# Reshaping a minibinder against a MoaD/ThiS family protein

The binder covered a mixed surface on its target, a bacterial MoaD/ThiS family protein: strands bearing methionine and phenylalanine, neighbouring loops dotted with arginines, part of a helix, and a proline-containing tail. The binder itself was a helical chain of 90 residues.

Target sequence: MRFLLSNPFTKVAGKELELGLSHPVSLRELIGRLPSELVKMIHHGDSISDVELCAHVMFFNKVRLLRLDDFINDDDIVRVMLPPSGG

Starting binder: MKVVKKYLYAMVKVMPEEQAEDYEELIDELFGEDDDDAEKQAILLTLFYMSQYYIKKGLLDPKDVFSPEEYEEFKKYEELAEIEFLKYLQ

This is the structural model for those sequences.
């Protein structure tokens, strides 16, 4: 599977990350496999909810915003964007 | 969805430039030539809900974006956007 990153996440992990999956995994588990500097930008605690996640980052595919318990397949492409907040 | 498109592009114009480029690309993809895709509409309504932050912070004024008739339609989409966002939180 591939993560396509946008600003500011590109500054710590580049434009793209690739992870090989032998079976579907939850977005929650998949986030735990990301580089630690990127994970620190994504959430600020041990427990995270979809509400807390979407305050810091959006994960989405071509068709929907992804939740932490959504399953990701090896052929999936997930975009990672800063939510429309701040300014 | 016409008023949602108009609002989201207005938001892009007031975003920081780096973020604006990312968002303009996304909105162009989602609003492509086929506006009737229910999955894309759900994404757009979720983005719309989250982007109301710009109105709450005074970064956008709906009076500068919409006619009175458009503003009344915009208010109807605020309710729909909340419903779509609550579905995401399940």
């Amino acid at each position: 599977m591939r993560f396509l990153l946008s600003n500011p996440f590109t500054k710590v992990a580049g434009k793209e990350l690739e992870l090989g999956l032998s079976h579907p995994v939850s977005l929650r588990e998949l986030i735990g496999r990301l580089p630690s500097e990127l994970v620190k930008m994504i959430h600020h605690g041990d427990s995270i909810s979809d509400v807390e996640l979407c305050a810091h980052v959006m994960f989405f595919n071509k068709v929907r915003l992804l939740r932490l318990d959504d399953f990701i397949n090896d052929d999936d492409i997930v975009r990672v964007m800063l939510p429309p907040s701040g300014g | 969805m016409k008023v949602v498109k108009k609002y989201l592009y207005a938001m892009v114009k007031v975003m920081p430039e780096e973020q604006a480029e990312d968002y303009e690309e996304l909105i162009d993809e989602l609003f492509g030539e086929d506006d009737d895709d229910a999955e894309k509409q759900a994404i757009l309504l979720t983005l719309f809900y989250m982007s109301q932050y710009y109105i709450k912070k005074g970064l956008l004024d709906p009076k500068d974006v919409f006619s009175p008739e458009e503003y009344e339609e915009f208010k109807k989409y605020e309710e729909l956007a909340e419903i779509e966002f609550l579905k995401y939180l399940q």

All structures and outcomes here were computed rather than measured, and real binding may differ. Each mutant was built from and compared with the baseline, the best design up to that point. Residues belong to the binder unless marked as the target's.

## Mutant 1

The swaps were Glu29 to Tyr and Tyr88 to Lys. Glu29, in helix 2, had formed a salt bridge with target Arg79, while Tyr88, in helix 4, had rested against target Asp50, Cys54, Leu65 and Arg67.

The predicted change in binding was a decrease. No reliable placement of the binder emerged, so the loss of a charge pair and an aromatic ring was only a plausible explanation.

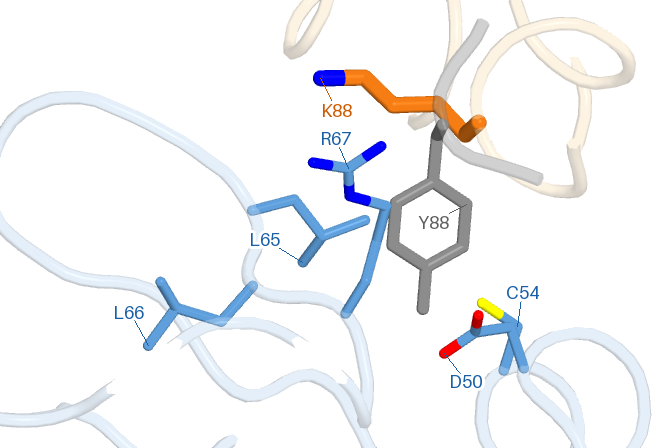
Tyr88 to Lys, with the old side chain gray, the new one orange, and target Asp50, Cys54, Leu65 and Arg67 blue. Throughout, dashed lines are the polar contacts of just the one model drawn; only those that persist from model to model count as bonds in the text.

## Mutant 2

This mutant combined Glu29 to Asp, Leu30 to Pro, Ser51 to Asp and Tyr88 to Glu. Glu29 and Tyr88 had the partners just described, Ser51 had touched target Pro84, and Leu30 had none.

Owing to these swaps, the modelled complex weakened. The binder shifted, and neither aspartate kept a contact, although Glu88 paired with target Arg67. Aspartate may have been too short to reach target Arg79, and proline may have strained helix 2.

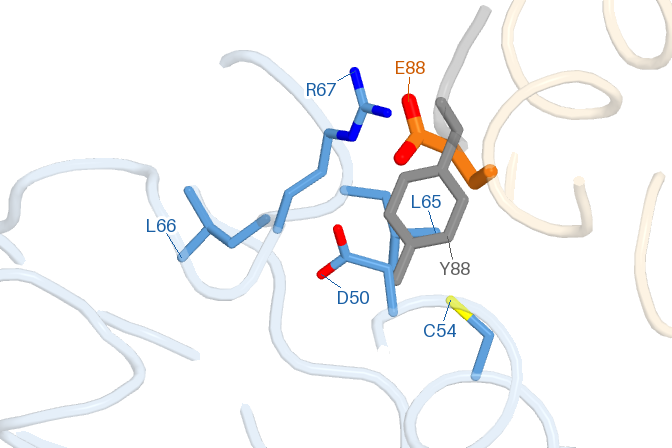
Tyr88 to Glu beside target Asp50, Cys54, Leu65 and Arg67.

## Mutant 3

Glu39 to Tyr came with Met50 to Ile, Phe85 to Met and Tyr88 to Ile. Glu39 had touched target Val63, and the other three had surrounded target Cys54.

Were these swaps made, recognition of the target was expected to deteriorate sharply. The binder found no dependable position, perhaps because so much of one hydrophobic cluster changed at once.

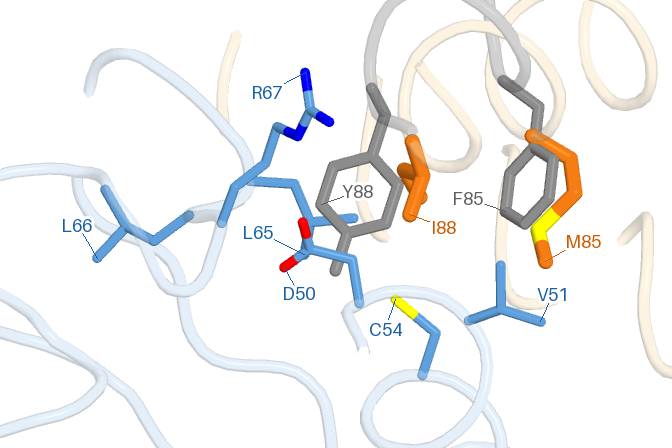
Tyr88 to Ile and Phe85 to Met near target Asp50, Cys54 and Leu65.

## Mutant 4

Leu26 to Ser was paired with Tyr54 to His. Leu26 had covered target Phe60 and Met81, and Tyr54, in helix 3, had lain against target Pro84.

There was reason to expect much weaker binding. The new contacts were uncertain, but smaller, more polar side chains probably suited these greasy surfaces poorly.

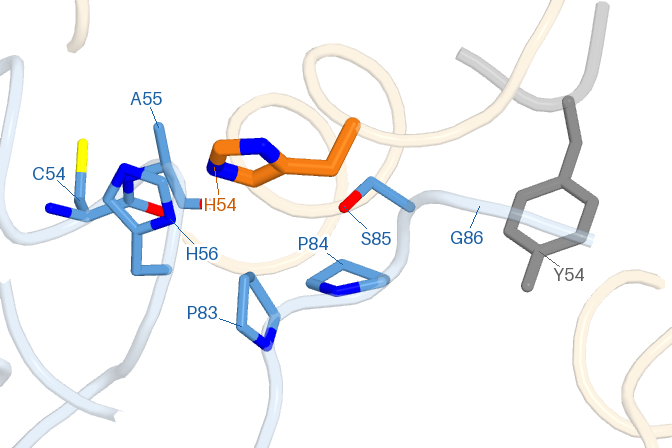
Tyr54 to His, overlaid on the baseline's pose, near target Pro83, Pro84 and Ser85.

## Mutant 5

The single swap was Gln19 to Leu, in helix 2. The glutamine had hydrogen-bonded to the backbone of target Pro83.

The predicted change in binding was an increase, and this mutant became the baseline. Leu19 settled against target Leu82. Burying nonpolar surface was probably worth more than a hydrogen bond that water could also supply.

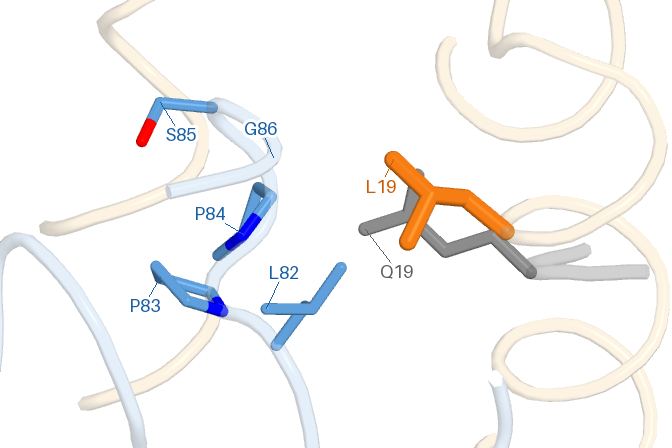
Gln19 to Leu beside target Leu82, Pro83 and Pro84.

## Mutant 6

Leu19 to Glu replaced the side chain lying against target Leu82.

Owing to this swap, the modelled complex weakened greatly. Glu19 still reached target Leu82, which suggested that chemistry mattered more than proximity: a carboxylate gives up water beside a leucine and gets little in return.

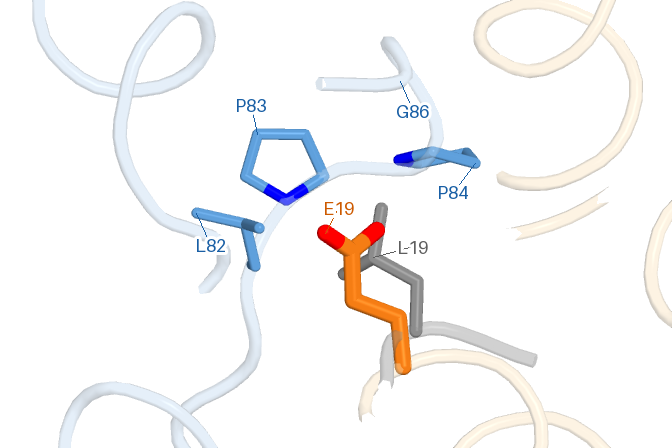
Leu19 to Glu beside target Leu82, Pro83 and Pro84.

## Mutant 7

The swaps were Glu18 to Leu and Tyr88 to Thr. In this baseline, Glu18 had paired with target Lys11, and Tyr88 had touched target Leu65 and Arg67.

With both made, recognition was expected to deteriorate. Leu18 met target Asn7, and Thr88 kept only target Leu65. Either the lost salt bridge or the missing ring could have been responsible.

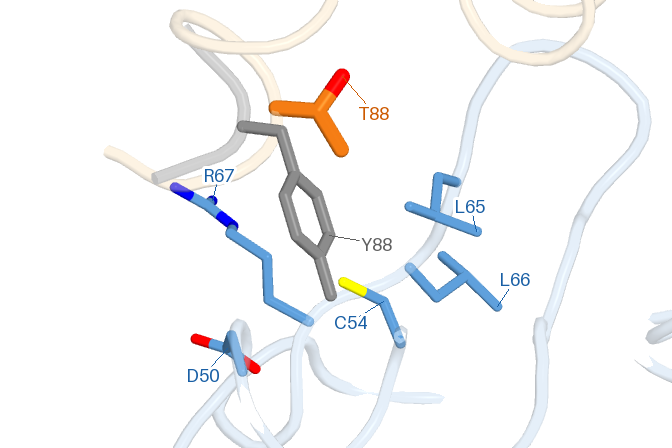
Tyr88 to Thr near target Leu65, Leu66 and Arg67.

## Mutant 8

Gln90 to Trp altered the binder's C-terminal residue, which had only grazed target Arg67.

There was reason to expect weaker binding. Trp90 made a backbone hydrogen bond to target Arg67, while distant Ile43 lost target Lys62. These contacts did not clearly explain the result.

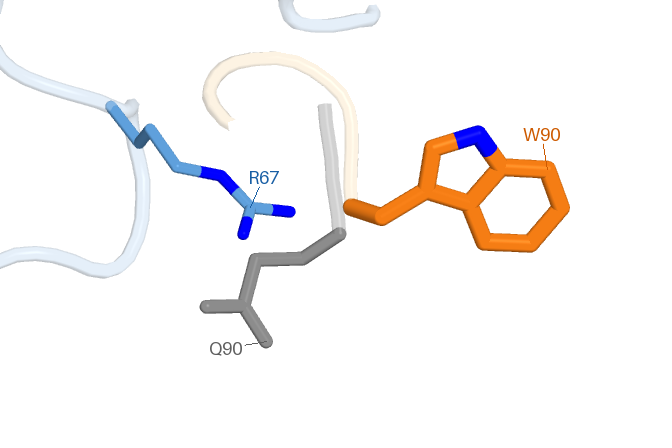
Gln90 to Trp beside target Arg67.

## Mutant 9

This mutant carried Leu26 to Phe, Thr46 to Ser, Tyr54 to Ile and Tyr88 to Glu. Leu26 had covered target Phe60 and Met81, Thr46 and Tyr88 had shared target Leu65, and Tyr54 had leaned on target Pro84 and hydrogen-bonded to its backbone.

The predicted change in binding was a large decrease. Phe26 and Ser46 kept their partners, but Ile54 scarcely reached target Pro84, and Glu88 made only a backbone hydrogen bond to target Arg67. Losing both tyrosines was a likely cost.

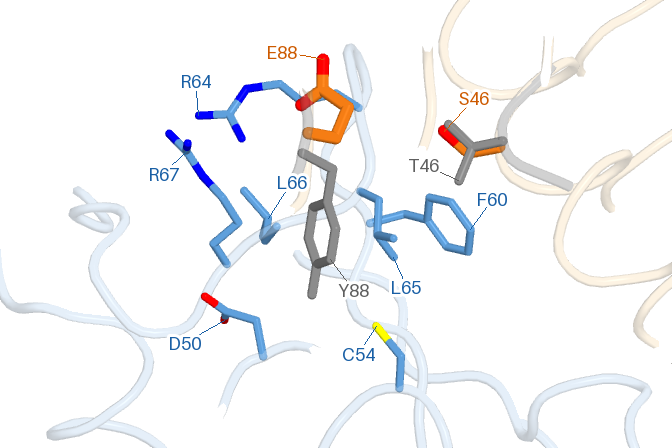
Tyr88 to Glu and Thr46 to Ser near target Phe60, Leu65 and Arg67.

## Mutant 10

Helix 3 received Glu39 to Asn, Phe48 to Leu, Tyr49 to Phe and Met50 to Gly. Glu39 had touched target Val63, and Met50 target Cys54, Met58 and Pro84. The other two had no lasting contact.

Owing to these swaps, the modelled complex strengthened, and all four entered the baseline. Phe49 now covered target Met58 and Pro84, possibly using room left by Gly50. Leu19 moved from target Leu82 to Pro84, and Glu25 gained a salt bridge while Glu18 lost one. No swap could be credited alone.

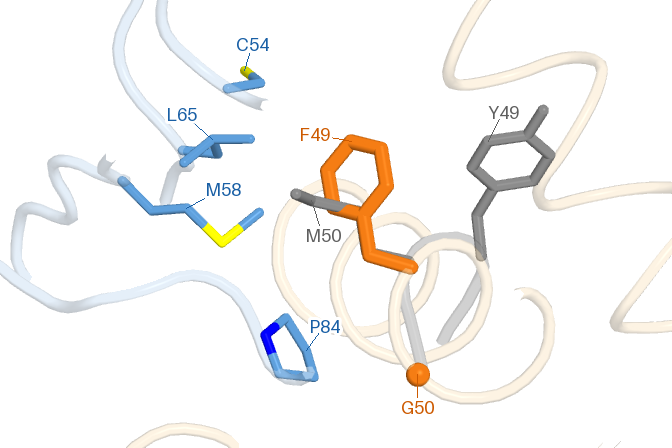
Met50 to Gly and Tyr49 to Phe, with the old binder overlaid on the new pose, near target Met58 and Pro84.

## Mutant 11

Ala42 to Trp changed a helix 3 residue that had sat against target Phe60 and Arg64.

Were this swap made, recognition was expected to deteriorate. Trp42 held no consistent contact, and Phe49 lost target Met58. The rigid ring probably could not fit where the methyl group had.

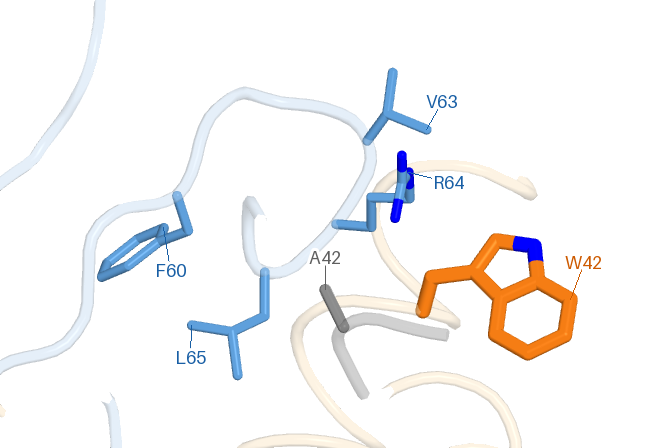
Ala42 to Trp near target Phe60, Val63 and Arg64.

## Mutant 12

Ala38 to Trp accompanied Leu45 to Ile, both in helix 3. Ala38 had brushed target Val63, and Leu45 had rested on target Leu65.

There was reason to expect that the pair made binding weaker. Trp38 only skimmed target Lys62, and Ile45 lost its partner. Isoleucine branches nearer the backbone than leucine, which may have spoiled the fit.

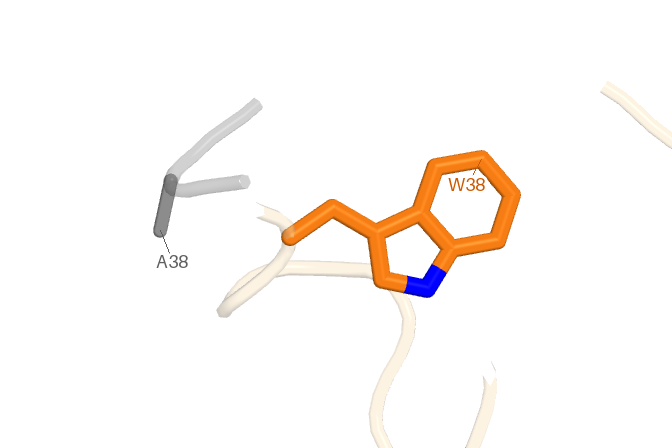
Ala38 to Trp, with the old binder overlaid on the new pose and no target residue near enough to draw.

## Mutant 13

Leu19 to Gln, Asn39 to Glu and Phe49 to Tyr restored starting residues, alongside Glu24 to Lys. Leu19 had touched target Pro84, Asn39 target Val63, and Phe49 target Met58 and Pro84. Glu24 had no regular partner.

The predicted change in binding was a large decrease. The binder shifted, Gln19 regained its hydrogen bond, and Tyr49 disengaged. This was consistent with a preference for nonpolar side chains beside the target's tail.

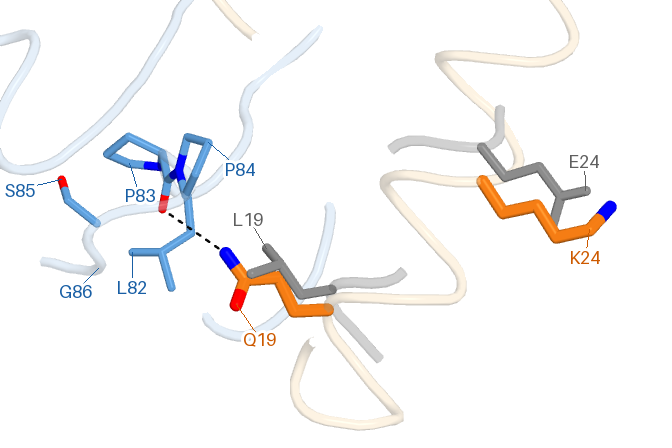
Leu19 to Gln and Glu24 to Lys, shown with target Leu82, Pro83 and Pro84.

## Mutant 14

The swaps were Ile27 to Leu and Ala42 to Arg. Ile27, in helix 2, had made no stable contact, whereas Ala42 had met target Phe60 and Arg64.

Owing to this pair, the modelled complex strengthened, and both were kept. Arg42 lay along target Val63 and Arg64 and hydrogen-bonded to the valine's backbone. Its flexible stem and polar tip plausibly suited this loop, though Leu27, still without a partner, may have helped indirectly. Glu18 and Leu19 also regained target Lys11 and Leu82, respectively.

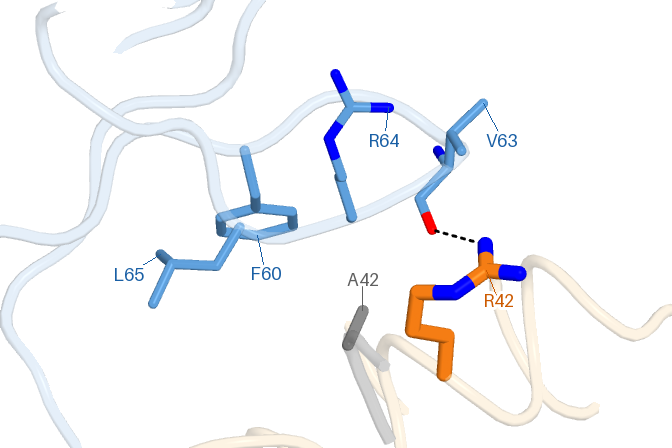
Ala42 to Arg beside target Phe60, Val63 and Arg64.

## Mutant 15

Arg42 to Trp replaced the residue running along target Val63 and Arg64.

With this swap made, recognition was expected to deteriorate sharply. Trp42 merely brushed target Val63, the hydrogen bond vanished, and Thr46 lost target Leu65. Bulk alone apparently could not substitute for arginine.

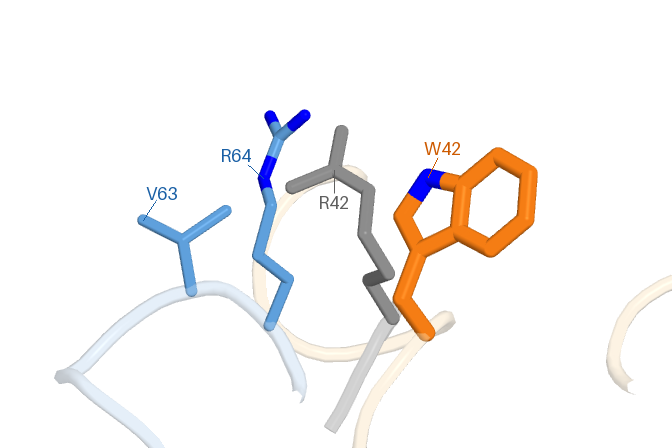
Arg42 to Trp beside target Val63 and Arg64.

## Mutant 16

Leu47 to Ile and Ser51 to Gly both lay in helix 3. Leu47 had contacted target Met58, and Ser51 had just reached target Pro84.

There was reason to expect stronger binding, and the pair joined the baseline. Both new residues only grazed target Pro84, while Asp22 gained a hydrogen bond to target Asn7. The local contacts left the improvement unexplained.

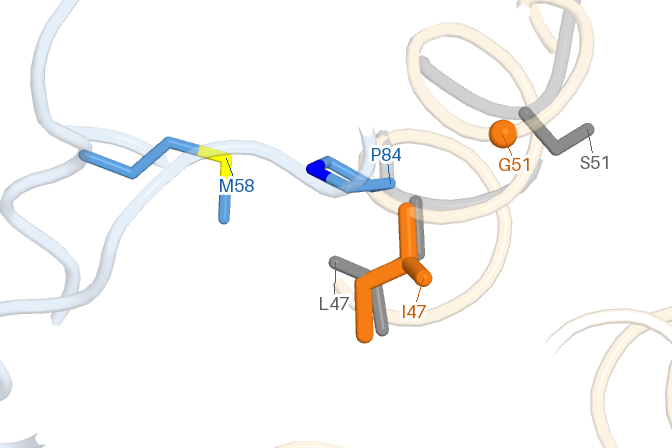
Leu47 to Ile and Ser51 to Gly near target Met58 and Pro84.

## Mutant 17

Ile43 to Glu was combined with Phe85 to Leu. Ile43, in helix 3, had nestled among target Phe60, Val63 and Arg64, and Phe85 had touched target Cys54.

The predicted change in binding was a large decrease. Glu43 kept target Arg64 but otherwise turned to target Leu65, hydrogen-bonding to its backbone, and Leu85 lost contact. A charge probably suited the first site poorly, and leucine may have been too small for the second.

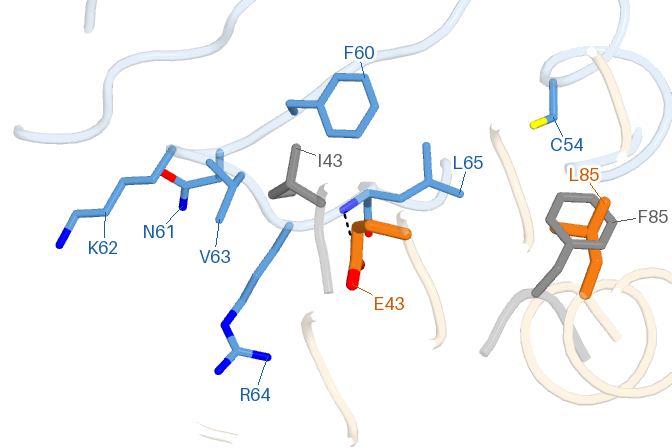
Ile43 to Glu and Phe85 to Leu near target Cys54, Phe60, Val63 and Leu65.

## What the predictions favored

The best design was mutant 16, predicted to bind far better than the start. It accumulated the swaps of mutants 5, 10, 14 and 16.

Final binder: MKVVKKYLYAMVKVMPEELAEDYEELLDELFGEDDDDANKQRILLTILFGGQYYIKKGLLDPKDVFSPEEYEEFKKYEELAEIEFLKYLQ

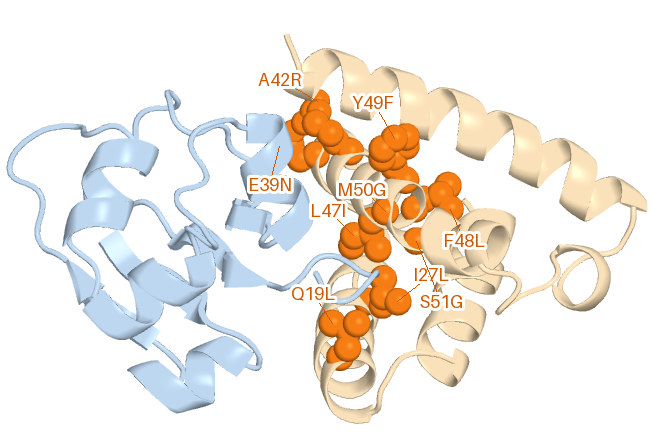
The whole final complex, with the target pale blue, the binder pale orange and side chains that differ from the start as orange spheres.

The predictions favored hydrophobic cover for the target's tail and strands. Leu19, the only gain isolated by a single swap, met target Leu82, while Leu26 and Ile43 shared target Phe60. Tyr23 and Tyr54 combined ring contacts with hydrogen bonds to the tail's backbone. Aromatic Phe85 and Tyr88 covered target Cys54, and every mutant lacking Tyr88 fared worse, though always with other swaps present.

Around this core, the favored design placed polar groups opposite specific partners: Glu18 at target Lys11, Asp22 at target Asn7, Glu29 at target Arg79, and Arg42 at the backbone of target Val63. Phe49, Gly50 and Gly51 were favored within combinations. The predictions argued against glutamate at position 19 and tryptophan at 42 or 90, and, less directly, against polar replacements for Leu26 or Ile43 and the loss of Tyr54 or Tyr88.